# Mutating a nanobody against a halobacterial ArsR-type protein

The target is an HTH arsR-type domain-containing protein from Halobacteria.

Target sequence: MADWQDDERLNATDKDILELLEAGRETRGSLVDNIGKHETTISPRLKWLREWGYVRYYHEPTGLYELADDQ

Starting nanobody, numbered sequentially along the chain: QVQLQESGGGLVQAGGSLRLSCAASGSIFILSRMGWYRQAPGKQRELVAHSFLRGVAIYADSVKGRFTISRDNAKNTVYLQMNSLKPEDTAVYYCNAVRNVGDDGQVDYWGQGTQVTVSS

Structure prediction before any mutation:
């Protein structure tokens, strides 16, 4: 959470995703709708945020994401 | 070019309420986030609250439970309902709006600020 503020790999979209997930769990669609960027922009960032340990699935079959607490 | 006009500031007794409004004009763009920052004398500007397009709201810890942000996308307007005001809430309140640019860029727009003064 706070540690991500200094991560050079994160762009503005990443920071919006992380801030939204600090407020609660979101699907990709709800992130698209709240941020106002196309899913082709949002989806790759979610992949990298998961690879980097900032985001995890709360429930993978429904595509519901949450902050990874151990970041 | 987007212009933000704040209203609703003023002088109020501690425990009182104010409602700030901020209307965005001149925009044909979707504003991804709209919200409020504040700056008290001798302090740095801090986030108060902002709202994403579908209404997910982020609040500073110091205002949670007392302030409520809302937005009316049809009017390009954001509101801040401030209840249970304390002298510590005294500051200039600035409206902020964010427009997405390209894949990963953003442009910020700022209002001129409105003074909120809470007397004890």

All structures and outcomes here are computed predictions of binding, and none comes from an experiment.

1. The first design combines Arg33Lys in CDR1 with Val56Tyr in CDR2, and its predicted binding is much weaker than that of the starting nanobody. Lys33 keeps the arginine's salt bridge to the target's Asp16 and also reaches Glu19. Tyr56 lies against target Leu20 and Asn34, as the valine does, and extends to Ala23. Elsewhere, the binder's Ser32 loses its hydrogen bond to the target's Ile35 backbone, and its Gln106 loses one to Asp16. The larger ring may shift the nanobody, but this pair cannot tell us which mutation is responsible. The starting design remains the running best.

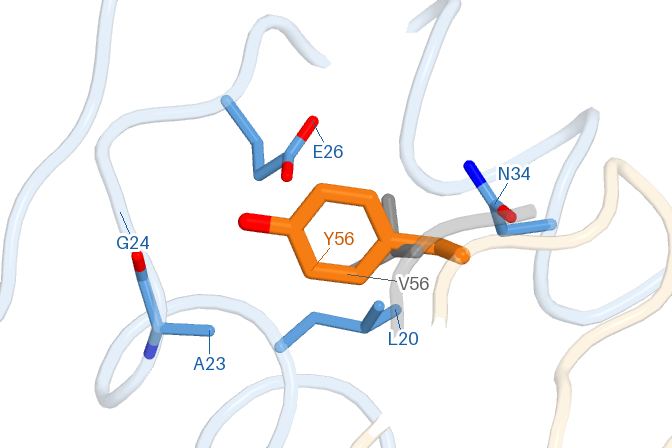
Val56Tyr beside target Leu20, Ala23, Gly24, Glu26 and Asn34, with the old side chain in gray, the new one in orange and the target's residues in blue. Throughout, dashed lines are the polar contacts of just the one model drawn; the text goes by what most predictions agree on, which may be fewer bonds.

2. With Leu53Met and Ile58Val, both in CDR2, the nanobody is more likely to bind, by the model. Met53 preserves the leucine's contact and backbone-to-backbone hydrogen bond with target Asn34, and its longer, flexible side chain also meets Gly36. Val58, a carbon smaller than isoleucine, still rests against target Glu19. In CDR3, Asp104 gains a hydrogen bond to target Thr13. Either mutation could account for the improvement, and both are carried forward in the new running best.

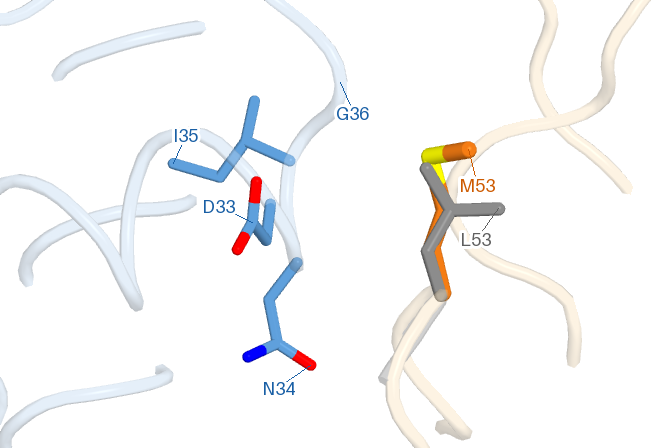
Leu53Met with target Asp33, Asn34, Ile35 and Gly36.

3. Ser32Val in CDR1 and Gln106Tyr in CDR3 give a design that is far inferior to the running best by the score. Val32 touches target Ile35 but has no hydroxyl to make the serine's hydrogen bond to that backbone. Tyr106 retains the glutamine's contact with target Ala12 and a hydrogen bond to Asp16, and adds contact with Lys37, which now also forms a salt bridge with the binder's Asp104. In CDR2, however, His50 sits less closely against target Glu19 and Met53 leaves Gly36. The added bulk at either site may unsettle CDR2, and neither mutation is kept.

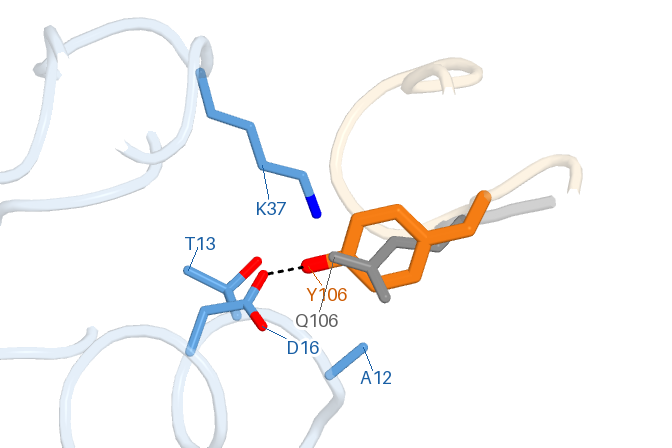
Gln106Tyr among target Ala12, Thr13, Asp16 and Lys37.

4. Asp104Phe, alone in CDR3, makes predicted binding much weaker. The aspartate hydrogen-bonds to target Asn11 and Thr13, where a loop leads into a helix. Phenylalanine lies against Asn11 and Arg45 but cannot replace those bonds. The binder's Asp103 picks up a hydrogen bond to target Thr41, while its His50 loses close contact with Glu19. I read this as a polar patch that is better served by a carboxylate than by a hydrophobic ring, and Asp104 stays.

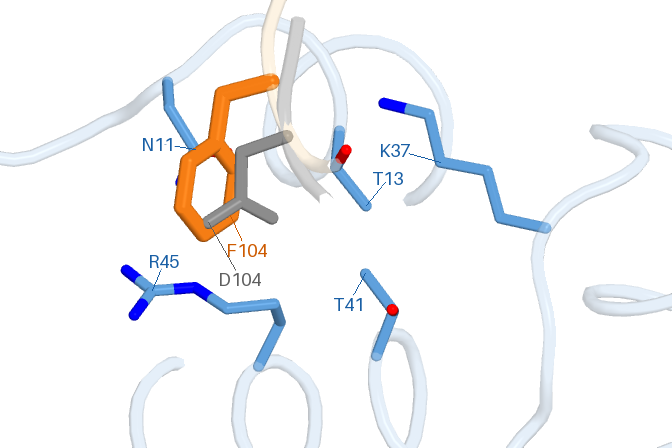
Asp104Phe with target Asn11, Thr13, Lys37, Thr41 and Arg45.

5. Next comes Gln106Asn, which leaves the nanobody less likely to bind, by the model. The glutamine rests against target Ala12 and hydrogen-bonds to Asp16. Asparagine carries the same amide on a chain one methylene shorter, and it only grazes Ala12, Asp16 and Lys37. The chemistry is unchanged, so the likely problem here is reach. The running best keeps Gln106.

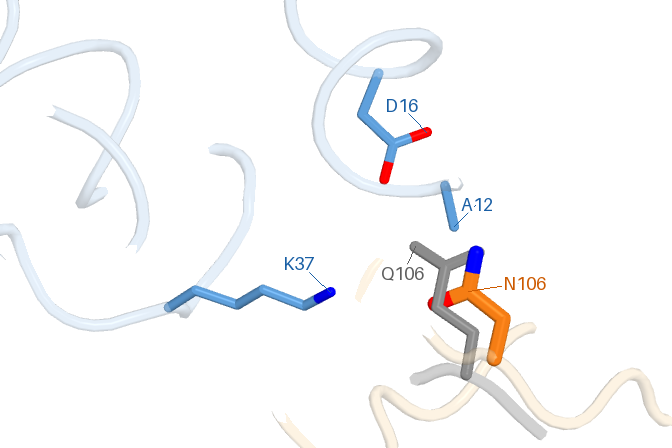
Gln106Asn near target Ala12, Asp16 and Lys37.

6. Phe52Tyr adds a hydroxyl to a CDR2 ring, and predicted binding is stronger. The phenylalanine sits between target Asp16, Glu19 and Leu20 on one helix and Asn34 on another. Tyrosine keeps all of these contacts, extends to Ile35, and hydrogen-bonds to Asp16 and Glu19. This site combines a nonpolar surface with an acidic edge, and a ring tipped with a hydrogen-bond donor seems to satisfy both. There are adjustments nearby: the binder's Gln106 gives up its bond to Asp16, Met53 slips off Gly36, and the Asp104 backbone gains a bond to target Lys37. This design becomes the running best.

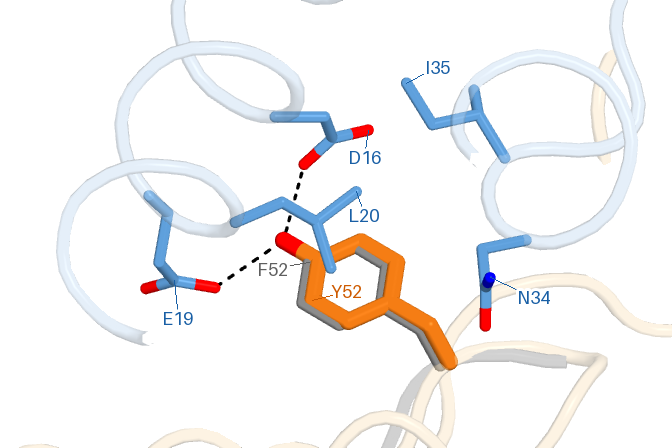
Phe52Tyr among target Asp16, Glu19, Leu20, Asn34 and Ile35.

7. Met53Leu restores the original CDR2 residue while Asp103Ser changes CDR3, and the design is inferior to the running best by the score. Leucine makes the same backbone hydrogen bond and contact with target Asn34 as methionine. Ser103, like the aspartate, only brushes target Lys37 and Thr41. The one visible loss is the contact between the binder's Tyr52 and target Ile35. That says little about which mutation matters, and both are dropped.

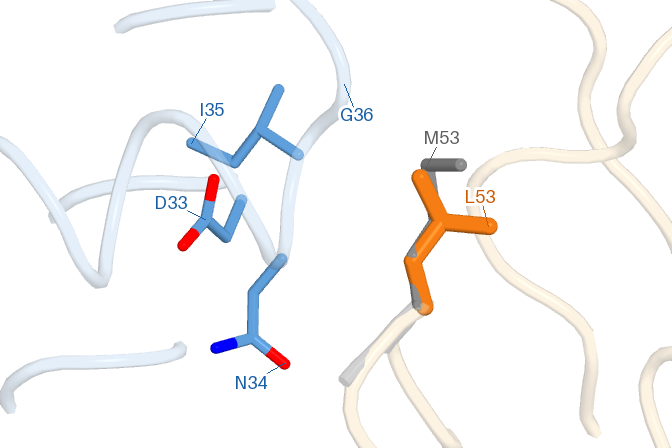
Met53Leu beside target Asp33, Asn34, Ile35 and Gly36.

8. The pair Met53Thr and Gln106Phe makes the nanobody far less likely to bind, by the model. In the running best, Met53 lies along target Asn34 and Gln106 touches Ala12. The variant cannot be placed reliably on the target, so there are no new contacts to interpret. Threonine branches close to a backbone that bonds to Asn34, and phenylalanine brings a nonpolar ring near target Asp16 and Lys37. Either could be costly, and neither goes forward.

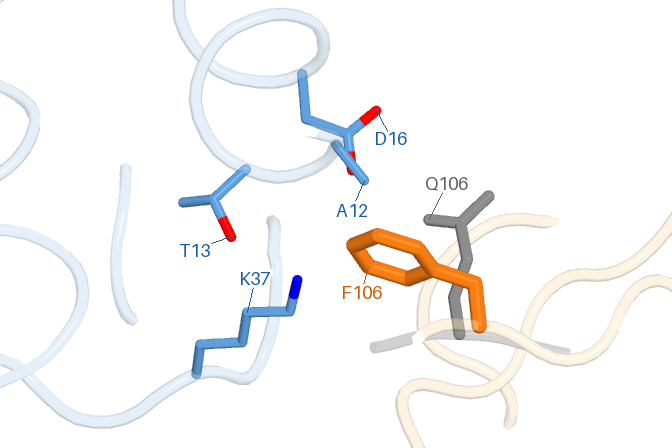
Gln106Phe with target Ala12, Thr13, Asp16 and Lys37, the variant laid onto the earlier design's pose.

9. Predicted binding is weaker with Asp103Ala on its own. The aspartate is only in glancing contact with target Lys37 and Thr41, and the alanine is similarly marginal, skimming those residues and Thr13. The contacts do not explain the result. The aspartate may help shape CDR3 or attract Lys37 from a distance, which would mean that Asp103Ser could have contributed to the decline in design 7. Asp103 is retained.

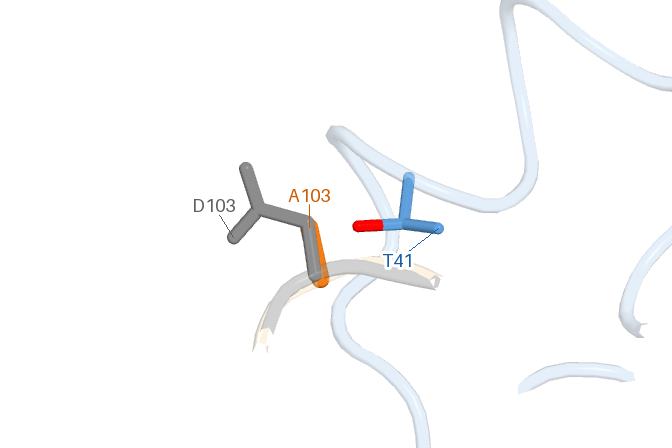
Asp103Ala next to target Thr41.

10. Tyr52Lys and Val58Thr together produce a design far inferior to the running best by the score. The model finds no dependable arrangement for the complex. Lysine might seem a natural partner for target Asp16 and Glu19, but it lacks the flat ring that covers Leu20, Asn34 and Ile35. Threonine is close to valine in shape and puts a hydroxyl beside Glu19. I suspect the lost ring, although the pair does not separate the mutations. The running best is unchanged.

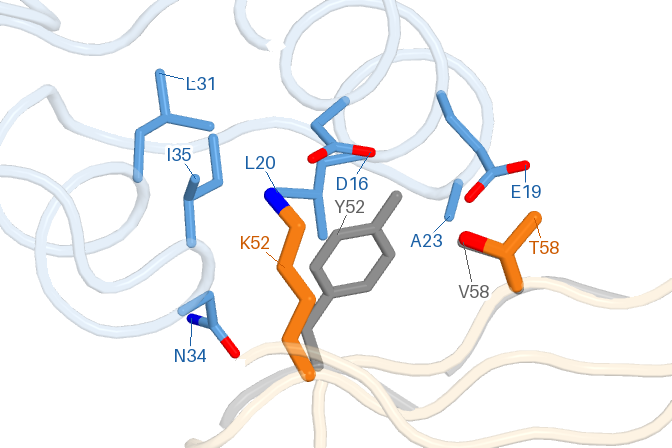
Tyr52Lys and Val58Thr with target Asp16, Glu19, Leu20, Ala23, Leu31, Asn34 and Ile35, the variant superimposed on the earlier design's pose.

11. Val56Tyr returns, now alone, and predicted binding is much weaker. The valine fits against target Leu20 and Asn34, and its backbone hydrogen-bonds to Asn34. Tyrosine lies along Leu20 and Ala23 and bonds to their backbone, but loses touch with Asn34. The binder's Arg54 gains a salt bridge to target Asp33, while His50 loosens against Glu19 and the Asp104 backbone loses its bond to Lys37. The ring appears too large to sit here without disturbing the rest of the interface, which could also explain design 1. Val56 stays.

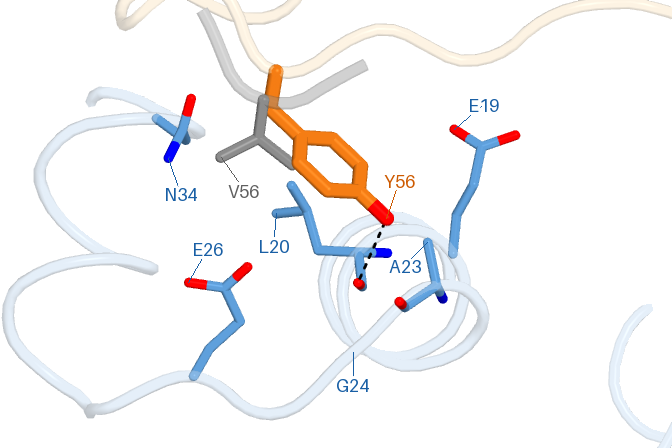
Val56Tyr with target Glu19, Leu20, Ala23, Gly24, Glu26 and Asn34.

12. With Tyr52Pro in CDR2 and Gly105Asp in CDR3, the nanobody is much less likely to bind, by the model. Its position on the target becomes uncertain. Proline removes the ring and the hydroxyl that bonds to target Asp16 and Glu19, and it constrains the backbone. Gly105 only skims target Lys37, and an aspartate there adds charge while reducing the loop's freedom. The effects cannot be untangled, and both mutations are discarded.

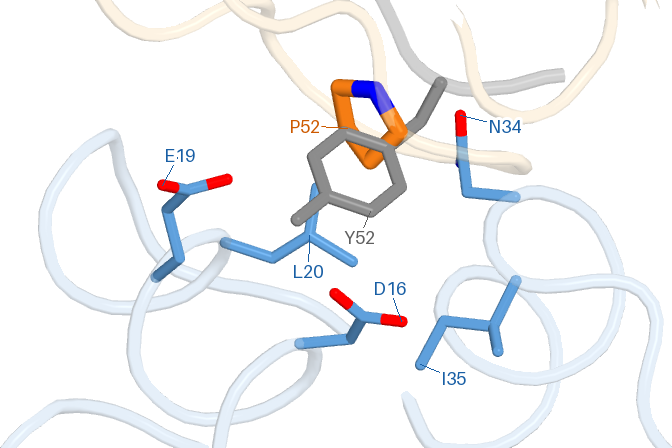
Tyr52Pro among target Asp16, Glu19, Leu20, Asn34 and Ile35, the variant placed in the earlier design's pose.

13. The single mutation Tyr52Ser is far inferior to the running best by the score. Again there is no trustworthy model of the complex. Serine keeps a hydroxyl, but presumably holds it too near the backbone to reach target Asp16 and Glu19, and leaves the space beside Leu20, Asn34 and Ile35 unfilled. Replacing the tyrosine can therefore cause a large decline by itself, consistent with designs 10 and 12. Tyr52 is kept.

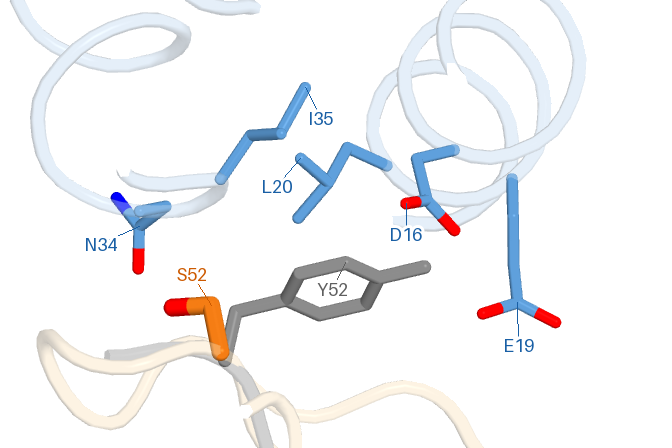
Tyr52Ser with target Asp16, Glu19, Leu20, Asn34 and Ile35, the variant overlaid on the earlier design's pose.

14. Ser32Gly removes a CDR1 side chain, and predicted binding is stronger. The serine's hydrogen bond to the target's Ile35 backbone disappears, and glycine makes no persistent contact of its own. The gains lie elsewhere: the binder's Arg54 forms a salt bridge with target Asp33, and Asp104 forms one with Lys37 and settles against Thr41. Extra room or flexibility at position 32 may let the other loops seat better, a reading that also fits the decline with the bulkier valine in design 3. Gly32 is carried into the new running best.

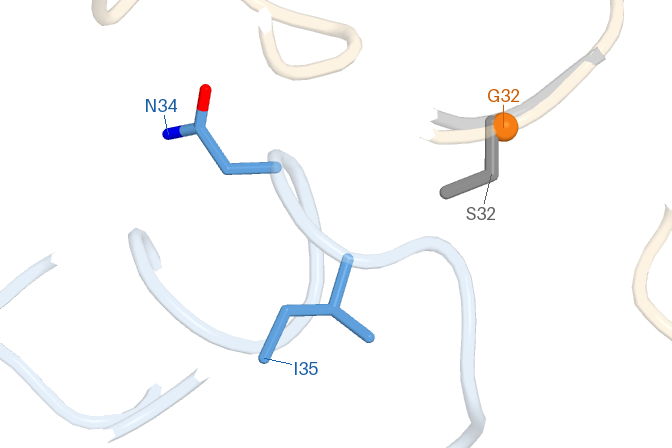
Ser32Gly beside target Asn34 and Ile35.

15. Tyr52His leaves the nanobody far less likely to bind, by the model. Histidine still touches target Asp16, Leu20 and Asn34 and hydrogen-bonds to Glu19, but it loses the bond to Asp16 and the contact with Ile35. The binder's Met53 regains Gly36, while Asp104 loses its backbone bond and salt bridge to Lys37 and its contact with Thr41. A smaller, more polar ring apparently cannot fill the site as tyrosine does, and the effect spreads to CDR3. The running best stands.

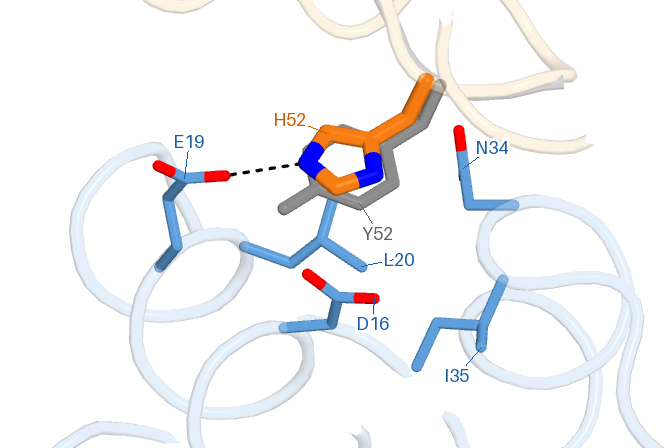
Tyr52His among target Asp16, Glu19, Leu20, Asn34 and Ile35.

16. Asp104Tyr gives weaker predicted binding than the running best. Tyrosine keeps the backbone hydrogen bond to target Lys37 and the contact with Thr41, and it reaches Arg45. It gives up the aspartate's bonds to Asn11 and Thr13 and the salt bridge to Lys37. The binder's Asp103 also loses its backbone bond to Thr41, and Gln106 its bond to Lys37. As with phenylalanine, aromatic contact seems a poor exchange for the carboxylate's polar network, and the mutation is not kept.

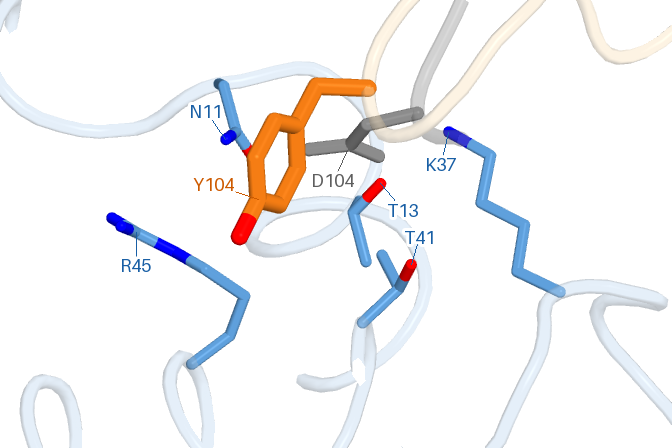
Asp104Tyr with target Asn11, Thr13, Lys37, Thr41 and Arg45.

The best overall is design 14, which carries Ser32Gly, Phe52Tyr, Leu53Met and Ile58Val. Its predicted binding is much stronger than that of the starting nanobody, and its interface is modelled with confidence.

Final sequence: QVQLQESGGGLVQAGGSLRLSCAASGSIFILGRMGWYRQAPGKQRELVAHSYMRGVAVYADSVKGRFTISRDNAKNTVYLQMNSLKPEDTAVYYCNAVRNVGDDGQVDYWGQGTQVTVSS

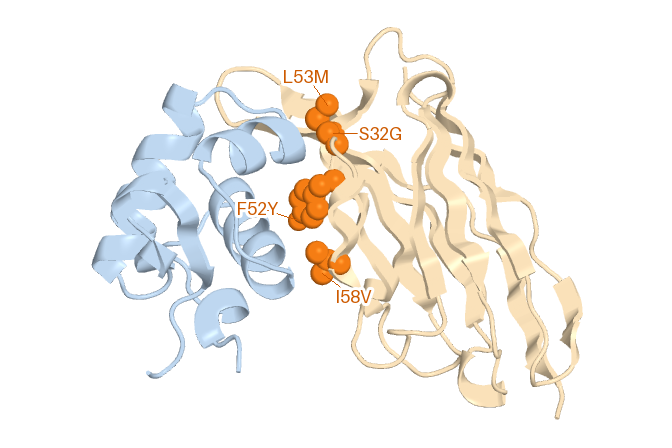
The whole final complex, with the target in pale blue, the binder in pale orange and the side chains that differ from the start as orange spheres.

Against this target, the predictions favor an interface centred on the binder's Tyr52, whose ring lies against target Leu20, Asn34 and Ile35 while its hydroxyl meets Asp16 and Glu19. Phenylalanine does less well, and histidine and serine much less well. The binder's Arg33 and His50 engage the same acidic residues, and Arg54 pairs with target Asp33, though none of these is mutated in isolation. The backbone at binder positions 53 and 54 bonds to target Asn34. Met53 and Val58 are favored as a pair, with their separate contributions unresolved.

In CDR3, the predictions favor polar side chains: Asp104 for target Asn11, Thr13 and Lys37, glutamine over the shorter asparagine at 106, and aspartate over alanine at 103 despite its slight contact. The binder's Asn100, never varied, bonds to the target backbone at Ile35 and Gly36. Small residues are preferred at binder positions 32 and 56, glycine and valine respectively. The changes to avoid, by the model, are replacing Tyr52, putting a tyrosine at 56 and trading the carboxylate at 104 for an aromatic ring.